# Fitting a helical minibinder to a polyketide cyclase

A phenylalanine on a beta strand stands out among the small, aliphatic and polar residues that form one patch of a polyketide cyclase from Bacteroidota. That patch was the target of a 64-residue minibinder, varied in steps that were each compared with the running best. All structures and binding outcomes here were predicted by computation, and none was measured.

Target sequence: MSSLKEKIDTLNSMIQQGAVLDAFEKFYAENVTMQENEDAPTVGKANNRVNEEAFVGGIVEFRKADIKNVIVSDNLTVVEWDFDFTHKDWGVRNYTQIAIQRWNDEGLIVNEKFYYNH

Starting binder: MSEAEQRLIELKNNLAAAKEQLLEVRARMAANGDSEEDVAEERRLELQIQTLEQMIGYVEKQLQ

The predicted pose of the binder on its target:
């Protein structure tokens, strides 16, 4: 049984290798909610899959995805990212992102919230 | 060897692996028919390959 630290490290490594959609399928629960800043959350894996596919499919140039910190506490993980990419719909995105994941007892993410300022 | 050169080697290895996996999925689909699971895996691999090619392109520009 892999620890939560091992799970988040695997998830982050997969993202850094362009396997964003595979990481999403592997680690996210069917009832997952995902929220950007204080916007309305997106509920359910099917709805979030659409968003993940749109993210990946729109990347024009991917310059940096560095992990600055990883914090693990009980059922929570917090990841500080340094991102730099250009997206066809959003333009240049160069920012620090805090990603907060809450995991269930089955080792799947049930809630993820992103904080960033662009 | 620089960090950029090491990163490029890693990305190219991952690209080769993803391309092999895509061939395997497509062979499975040709032999057994297009299950929903295989079609979804094919799409994920295609997008991963696209992303890896974009990452490789950027790193190669840094090394010029």
């Amino acid at each position: 049984m892999s620890s939560l630290k091992e799970k988040i490290d695997t998830l982050n490594s997969m993202i850094q290798q362009g396997a964003v959609l595979d990481a999403f399928e592997k680690f996210y629960a069917e009832n997952v909610t995902m929220q950007e800043n204080e916007d309305a959350p997106t509920v359910g894996k099917a709805n979030n899959r659409v968003n993940e596919e749109a993210f990946v499919g729109g990347i024009v140039e991917f310059r940096k995805a560095d992990i600055k910190n990883v914090i693990v506490s009980d059922n929570l993980t917090v990841v500080e990212w340094d991102f730099d990419f250009t997206h066809k719909d959003w333009g240049v995105r160069n920012y620090t992102q805090i990603a907060i994941q809450r995991w269930n007892d089955e080792g799947l993410i049930v809630n993820e919230k992103f904080y960033y300022n662009h | 060897m620089s960090e950029a050169e090491q990163r490029l080697i890693e990305l190219k290895n991952n690209l080769a692996a993803a391309k092999e996996q895509l061939l395997e999925v497509r062979a499975r689909m040709a032999a057994n028919g297009d299950s929903e699971e295989d079609v979804a895996e094919e799409r994920r691999l295609e997008l991963q390959i696209q992303t890896l090619e974009q990452m490789i392109g950027y790193v190669e520009k840094q090394l010029q």

In the starting model, the binder's second helix supplied most of the interface, from salt bridges at Arg43 and Arg44 to Thr51 and Met55 against that phenylalanine, target Phe62. The first helix added hydrogen bonds to target Gln16 and Gln17.

## Step 1: p.Leu47Val

The substitution p.Leu47Val made a much poorer predicted binder. Leu47, on the second helix, had rested against target Val56, whereas the variant could not be placed reliably. Valine is shorter and less suited to helices, and either property may have mattered.

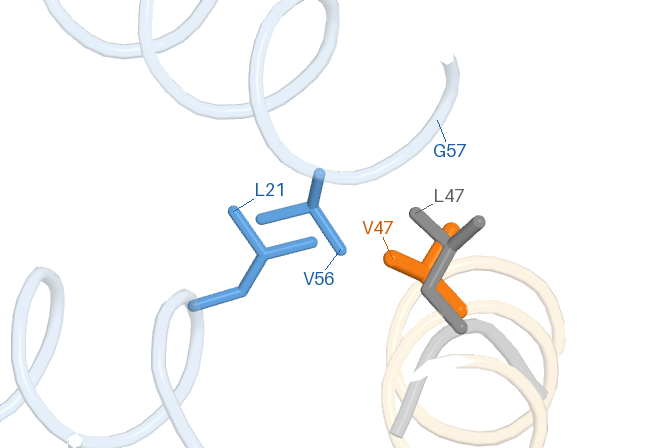
The p.Leu47Val site with target Leu21, Val56 and Gly57, showing the old side chain in gray, the new one in orange and target residues in blue. Throughout, dashed lines are the polar contacts of just the one model drawn; some don't hold up in repeat predictions, and the text doesn't count them.

## Step 2: p.Met55Phe

With p.Met55Phe, predicted binding was sharply reduced. Met55, two turns along the same helix, had leaned on target Phe62, and no convincing complex emerged after the swap. A rigid ring may not fit where flexible methionine did.

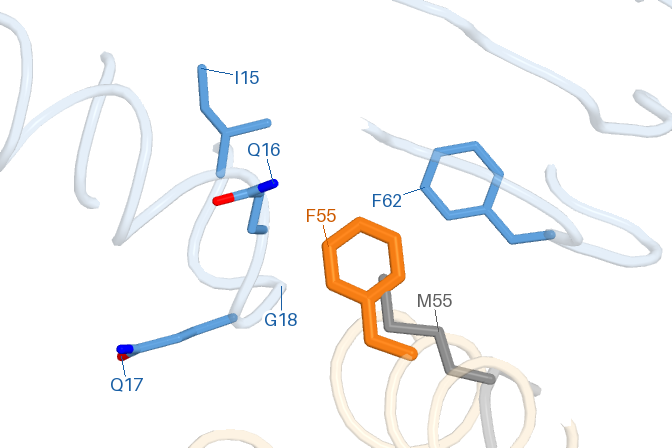
Binder p.Met55Phe beside target Ile15, Gln16, Gln17, Gly18 and Phe62.

## Step 3: p.Glu10Arg

On the first helix, p.Glu10Arg brought a large predicted loss. Glu10 had only grazed target Gln17, and the variant's placement was uncertain. The charge was reversed, but so faint a contact does not explain the result.

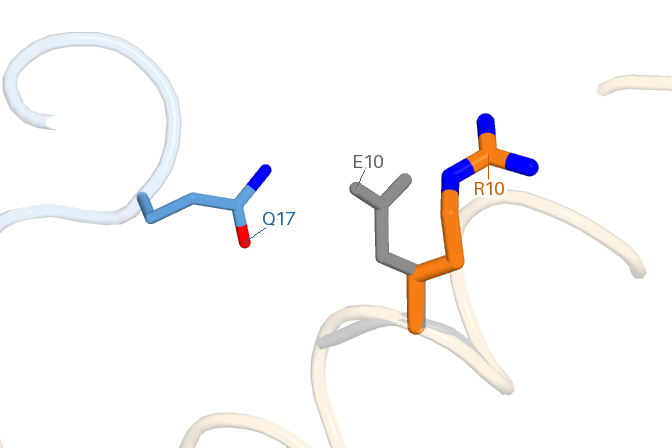
The p.Glu10Arg variant laid onto the earlier pose, near target Gln17.

## Step 4: p.Glu10Leu

At the same position, p.Glu10Leu was predicted to be harmless, though it was not kept. Leucine gave up the light touch on target Gln17 and found no lasting partner. The negative charge therefore seemed dispensable, suggesting that the trouble in step 3 came from arginine itself.

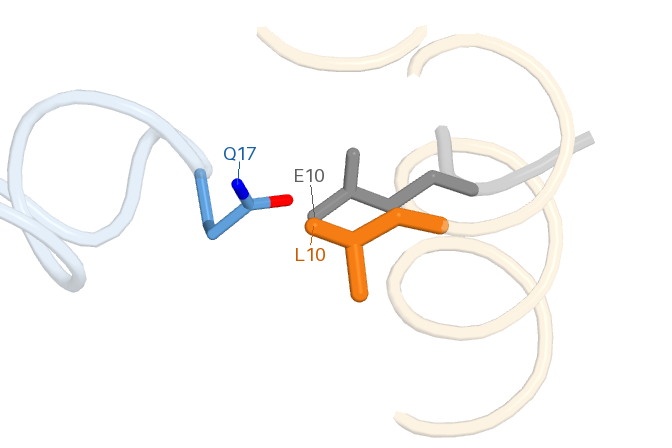
Binder p.Glu10Leu with target Gln17.

## Step 5: p.Glu10Asp + p.Arg44Lys

The pair p.Glu10Asp + p.Arg44Lys was expected to give a weaker binder. Glu10 had been marginal, but Arg44, on the second helix, had formed a salt bridge with target Asp22 and lain against Leu21 and Glu25. The variant had no dependable pose. Lysine keeps the charge without arginine's broad guanidinium group, a possible cost that cannot be separated from that of Asp10.

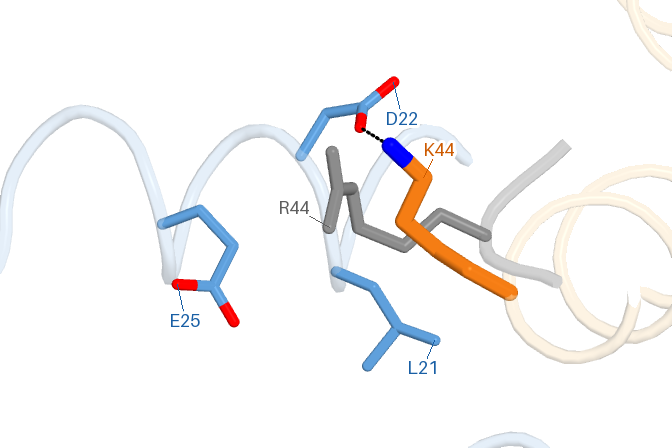
Binder p.Arg44Lys with target Leu21, Asp22 and Glu25.

## Step 6: p.Met55His

The substitution p.Met55His was predicted to be very harmful. Methionine's contact with target Phe62 gave way to a poorly defined complex. Two different rings had now fared alike, suggesting that this position suited a slender, flexible side chain.

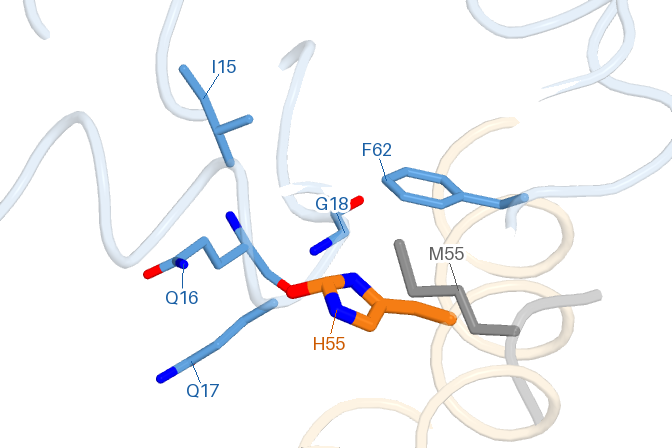
Binder p.Met55His among target Ile15, Gln16, Gln17, Gly18 and Phe62.

## Step 7: p.Leu47Phe

Predicted binding was reduced by p.Leu47Phe. Leucine had met target Val56, while the aromatic variant settled into no clear arrangement. With both smaller and larger hydrophobic replacements disfavored, shape probably mattered here as well as greasiness.

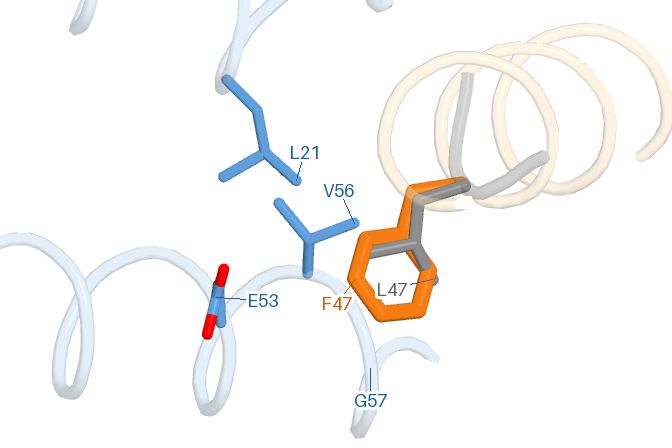
Binder p.Leu47Phe with target Leu21, Glu53, Val56 and Gly57.

## Step 8: p.Leu11Gln + p.Gln48Tyr

Together, p.Leu11Gln + p.Gln48Tyr made a poorer predicted binder. Leu11, on the first helix, had merely brushed target Gln17. Gln48, on the second, had hydrogen-bonded to that residue's backbone and sat against target Gly18 and Ala19. The new contacts were uncertain. Tyrosine may have crowded this loop, or losing leucine may have unsettled the binder's own packing.

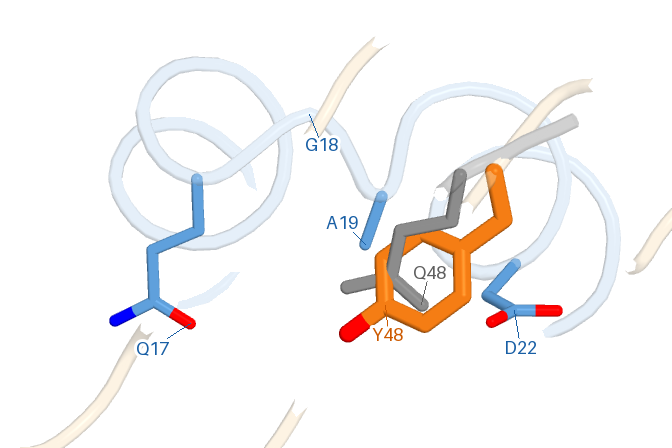
Binder p.Gln48Tyr beside target Gln17, Gly18, Ala19 and Asp22.

## Step 9: p.Arg7Asn + p.Asn14His

A large predicted loss followed p.Arg7Asn + p.Asn14His. From the first helix, Arg7 had hydrogen-bonded to the backbone of target Gln16, and Asn14 to target Gln17. No trustworthy pose remained. Asparagine may have lacked arginine's reach, although histidine could equally have been responsible.

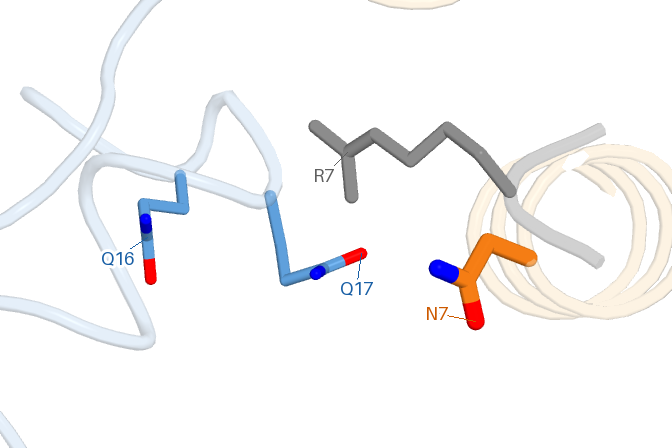
Binder p.Arg7Asn overlaid on the earlier pose, with target Gln16 and Gln17.

## Step 10: p.Gln54Val

The substitution p.Gln54Val gave a much better predicted binder, which replaced the starting design as the running best. Gln54, on the second helix, had hydrogen-bonded to the backbone of target Ile59. Valine instead nestled against target Glu61, and a compact nonpolar group may have sat more easily on this strand.

Elsewhere, binder Gln50 gained a hydrogen bond to the backbone of target Gly57, while Leu47 reached target Glu53 and Met55 reached target Gln17. Binder Gln48 lost its hydrogen bond, and Asn14 and Arg44 lost some packing, so the benefit may have reflected a broader resettling.

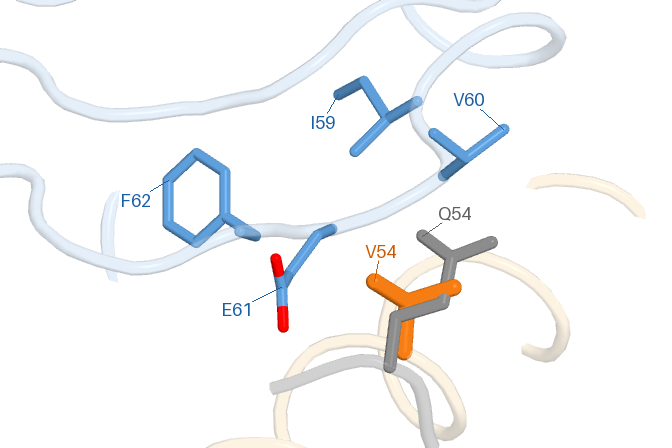
Binder p.Gln54Val with target Ile59, Val60, Glu61 and Phe62.

## Step 11: p.Gln48Asn + p.Tyr58Gln

Predicted binding fell steeply with p.Gln48Asn + p.Tyr58Gln. Binder position 48 traded packing against target Ala19 for a hydrogen bond to Asp22. Late in the second helix, Tyr58 had covered target Glu61 and Arg63, but glutamine kept only Arg63. The new bond and an added contact between binder Thr51 and target Gly18 apparently did not make up for the lost packing, though neither substitution was tested alone.

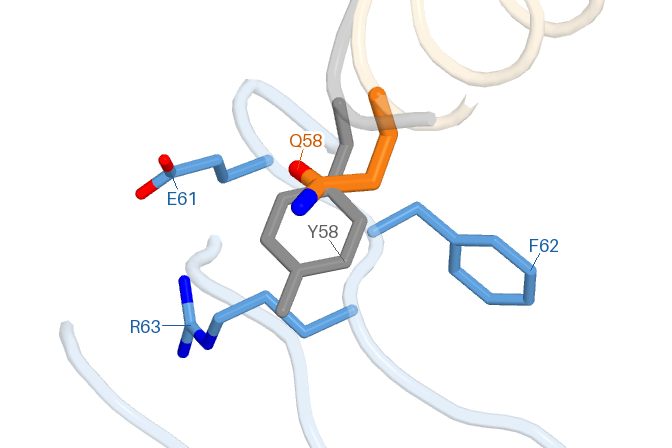
Binder p.Tyr58Gln beside target Glu61, Phe62 and Arg63.

## Step 12: p.Leu47Val

Repeated with Val54 in place, p.Leu47Val was again expected to give a far weaker binder. Leu47 now lay against target Leu21 and Glu53, and shortening it left the complex unresolved. The preference for leucine thus held even as its partners changed.

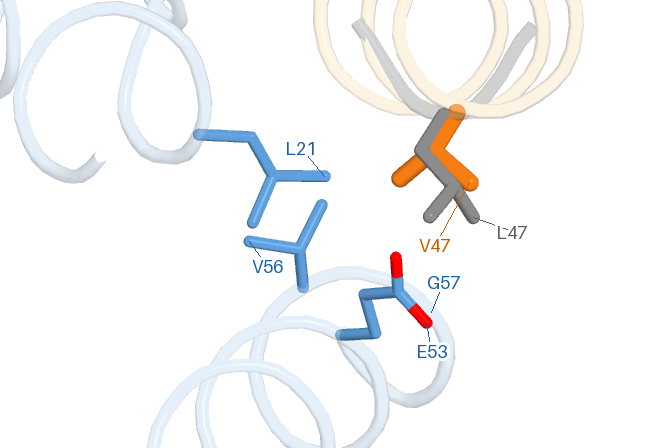
Binder p.Leu47Val superimposed on the earlier pose, with target Leu21, Glu53, Val56 and Gly57.

## Step 13: p.Asn14Gln + p.Gln48Thr

The combination p.Asn14Gln + p.Gln48Thr was predicted to be very harmful. Asn14 had hydrogen-bonded to target Gln17 and Gln48 had touched target Ala19, but the variant found no reliable seat. Lengthening one polar side chain and shortening the other may have spoiled the fit at either place.

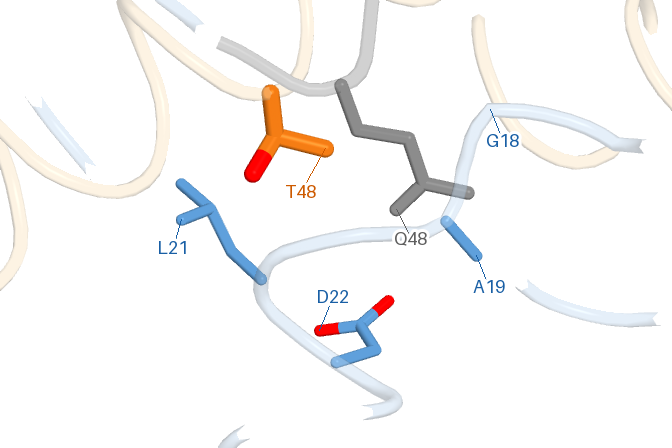
Binder p.Gln48Thr with target Gly18, Ala19, Leu21 and Asp22.

## Step 14: p.Gln6Arg + p.Asn14Ala

The combination p.Gln6Arg + p.Asn14Ala was predicted to be helpful, and both first-helix substitutions were carried forward. Position 6 had no persistent target contact before or after. Ala14 replaced the hydrogen bond to target Gln17 with simple packing.

Binder Gln48 regained its bond to the backbone of target Gln17 and its contact with Gly18, and binder Arg44 again pressed against target Asp22. The contacts that Leu47, Gln50 and Met55 had gained in step 10 disappeared. Alanine's small size and liking for helices may have helped, but a contribution from Arg6 cannot be excluded.

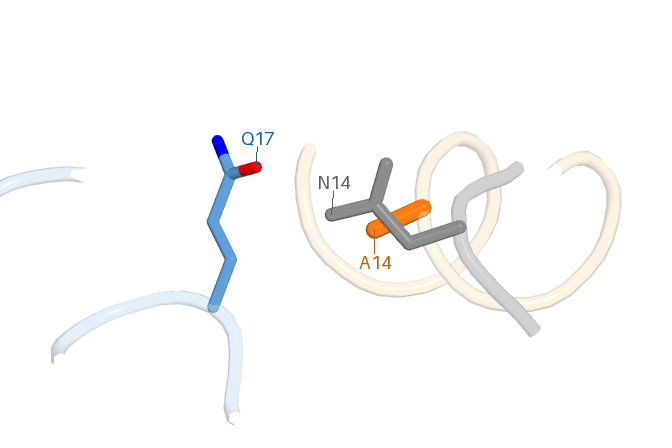
Binder p.Asn14Ala next to target Gln17.

## Step 15: p.Thr51Phe

Predicted binding improved with p.Thr51Phe, which joined the running best. In the middle of the second helix, threonine had touched only target Gly18. Phenylalanine kept that contact and extended to target Val20, Val56, Ile59 and Phe62. Glycine's lack of a side chain plausibly left room for the ring to enter this hydrophobic cluster.

Binder Glu10 and Gln50 gained hydrogen bonds to target Gln17 and the Gly57 backbone, respectively, and Leu47 returned to target Glu53. In exchange, binder Gln48 lost its bond to target Gln17, Leu52 lost its contact there, and Arg44 shed some packing.

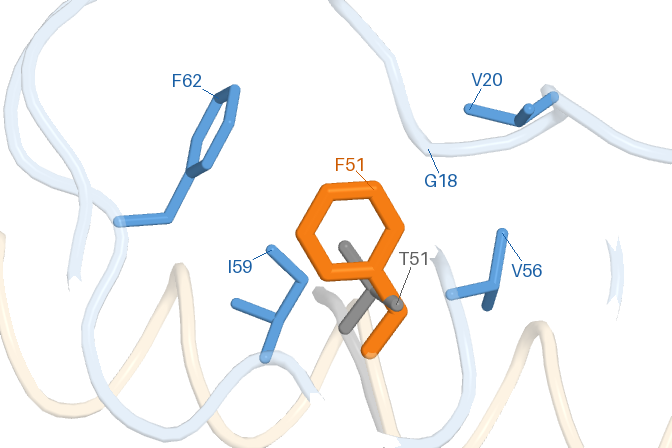
Binder p.Thr51Phe with target Gly18, Val20, Val56, Ile59 and Phe62.

## Step 16: p.Phe51Arg

The substitution p.Phe51Arg produced a far poorer predicted binder. The ring had occupied a nonpolar hollow, and no credible pose was found with arginine. Burying a charge among the target's valines, isoleucine and phenylalanine would probably be costly.

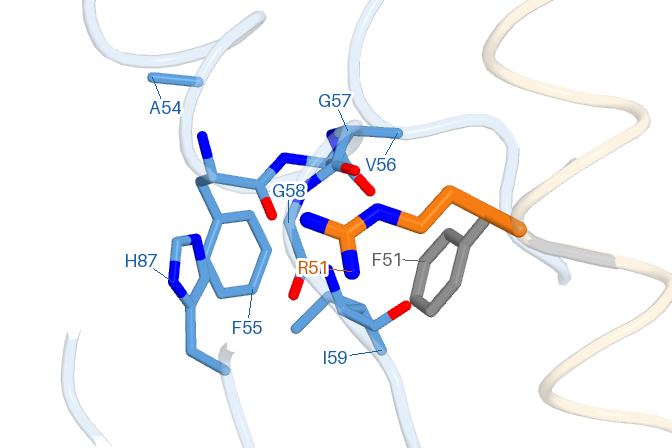
Binder p.Phe51Arg laid onto the earlier pose, with target Ala54 through Ile59 and His87.

## Step 17: p.Arg44Leu

With p.Arg44Leu came a large predicted loss. Arginine had paired with target Asp22 while lying along Leu21 and Glu25, and the leucine variant could not be positioned with confidence. Leucine cannot form that salt bridge, which likely made it a poor match for this acidic stretch of helix.

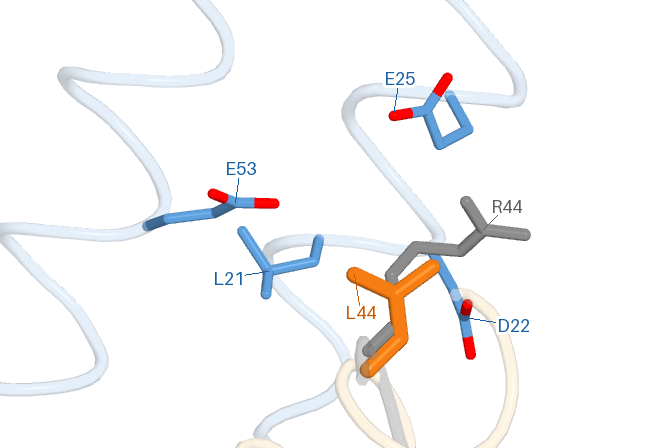
Binder p.Arg44Leu near target Leu21, Asp22, Glu25 and Glu53.

## Step 18: p.Phe51Lys + p.Lys61Arg

Predicted binding was greatly reduced by p.Phe51Lys + p.Lys61Arg. Phe51 had filled the hydrophobic cluster, and Lys61, near the binder's end, had formed a salt bridge with target Glu61. The variant's contacts could not be established. A charge at position 51 was the likelier cause, given step 16, but Arg61 was never tested alone.

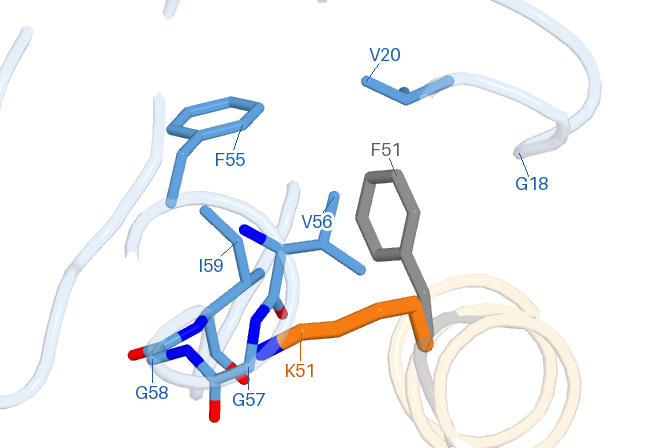
Binder p.Phe51Lys overlaid on the earlier pose, with target Gly18, Val20 and Phe55 through Ile59.

## What this target wants from a binder

The best design came from step 15 and carried p.Gln6Arg + p.Asn14Ala + p.Thr51Phe + p.Gln54Val. It was a far better predicted binder than the start, with a confidently modelled interface.

Final binder: MSEAERRLIELKNALAAAKEQLLEVRARMAANGDSEEDVAEERRLELQIQFLEVMIGYVEKQLQ

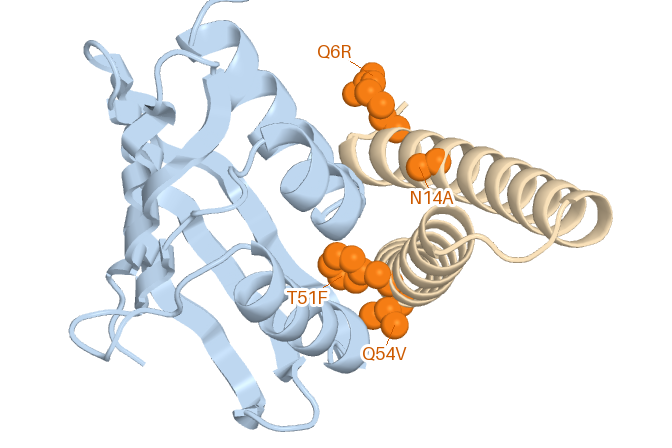
The final complex, with the target in pale blue, the binder in pale orange and side chains that differ from the start as orange spheres.

The predictions favored a helix with a closely fitted nonpolar center. That meant phenylalanine at binder position 51 for the cluster beside target Gly18, and compact valine at 54 against target Val60 and Glu61. Leucine suited position 47, beside target Leu21 and Glu53, and flexible methionine suited 55, against target Phe62.

Around that center, the favored design set positive charges against target acids: binder Arg43 with Glu53, Arg44 with Asp22 and Lys61 with Glu61. Of these, only Arg44 was changed alone. Paired substitutions gave more tentative support for keeping binder Arg7, Gln48 and Tyr58, and for a small residue at 14.

The predictions argued against a positive charge at binder positions 51 or 10, rings at 55, valine or phenylalanine at 47, and giving up the arginine at 44.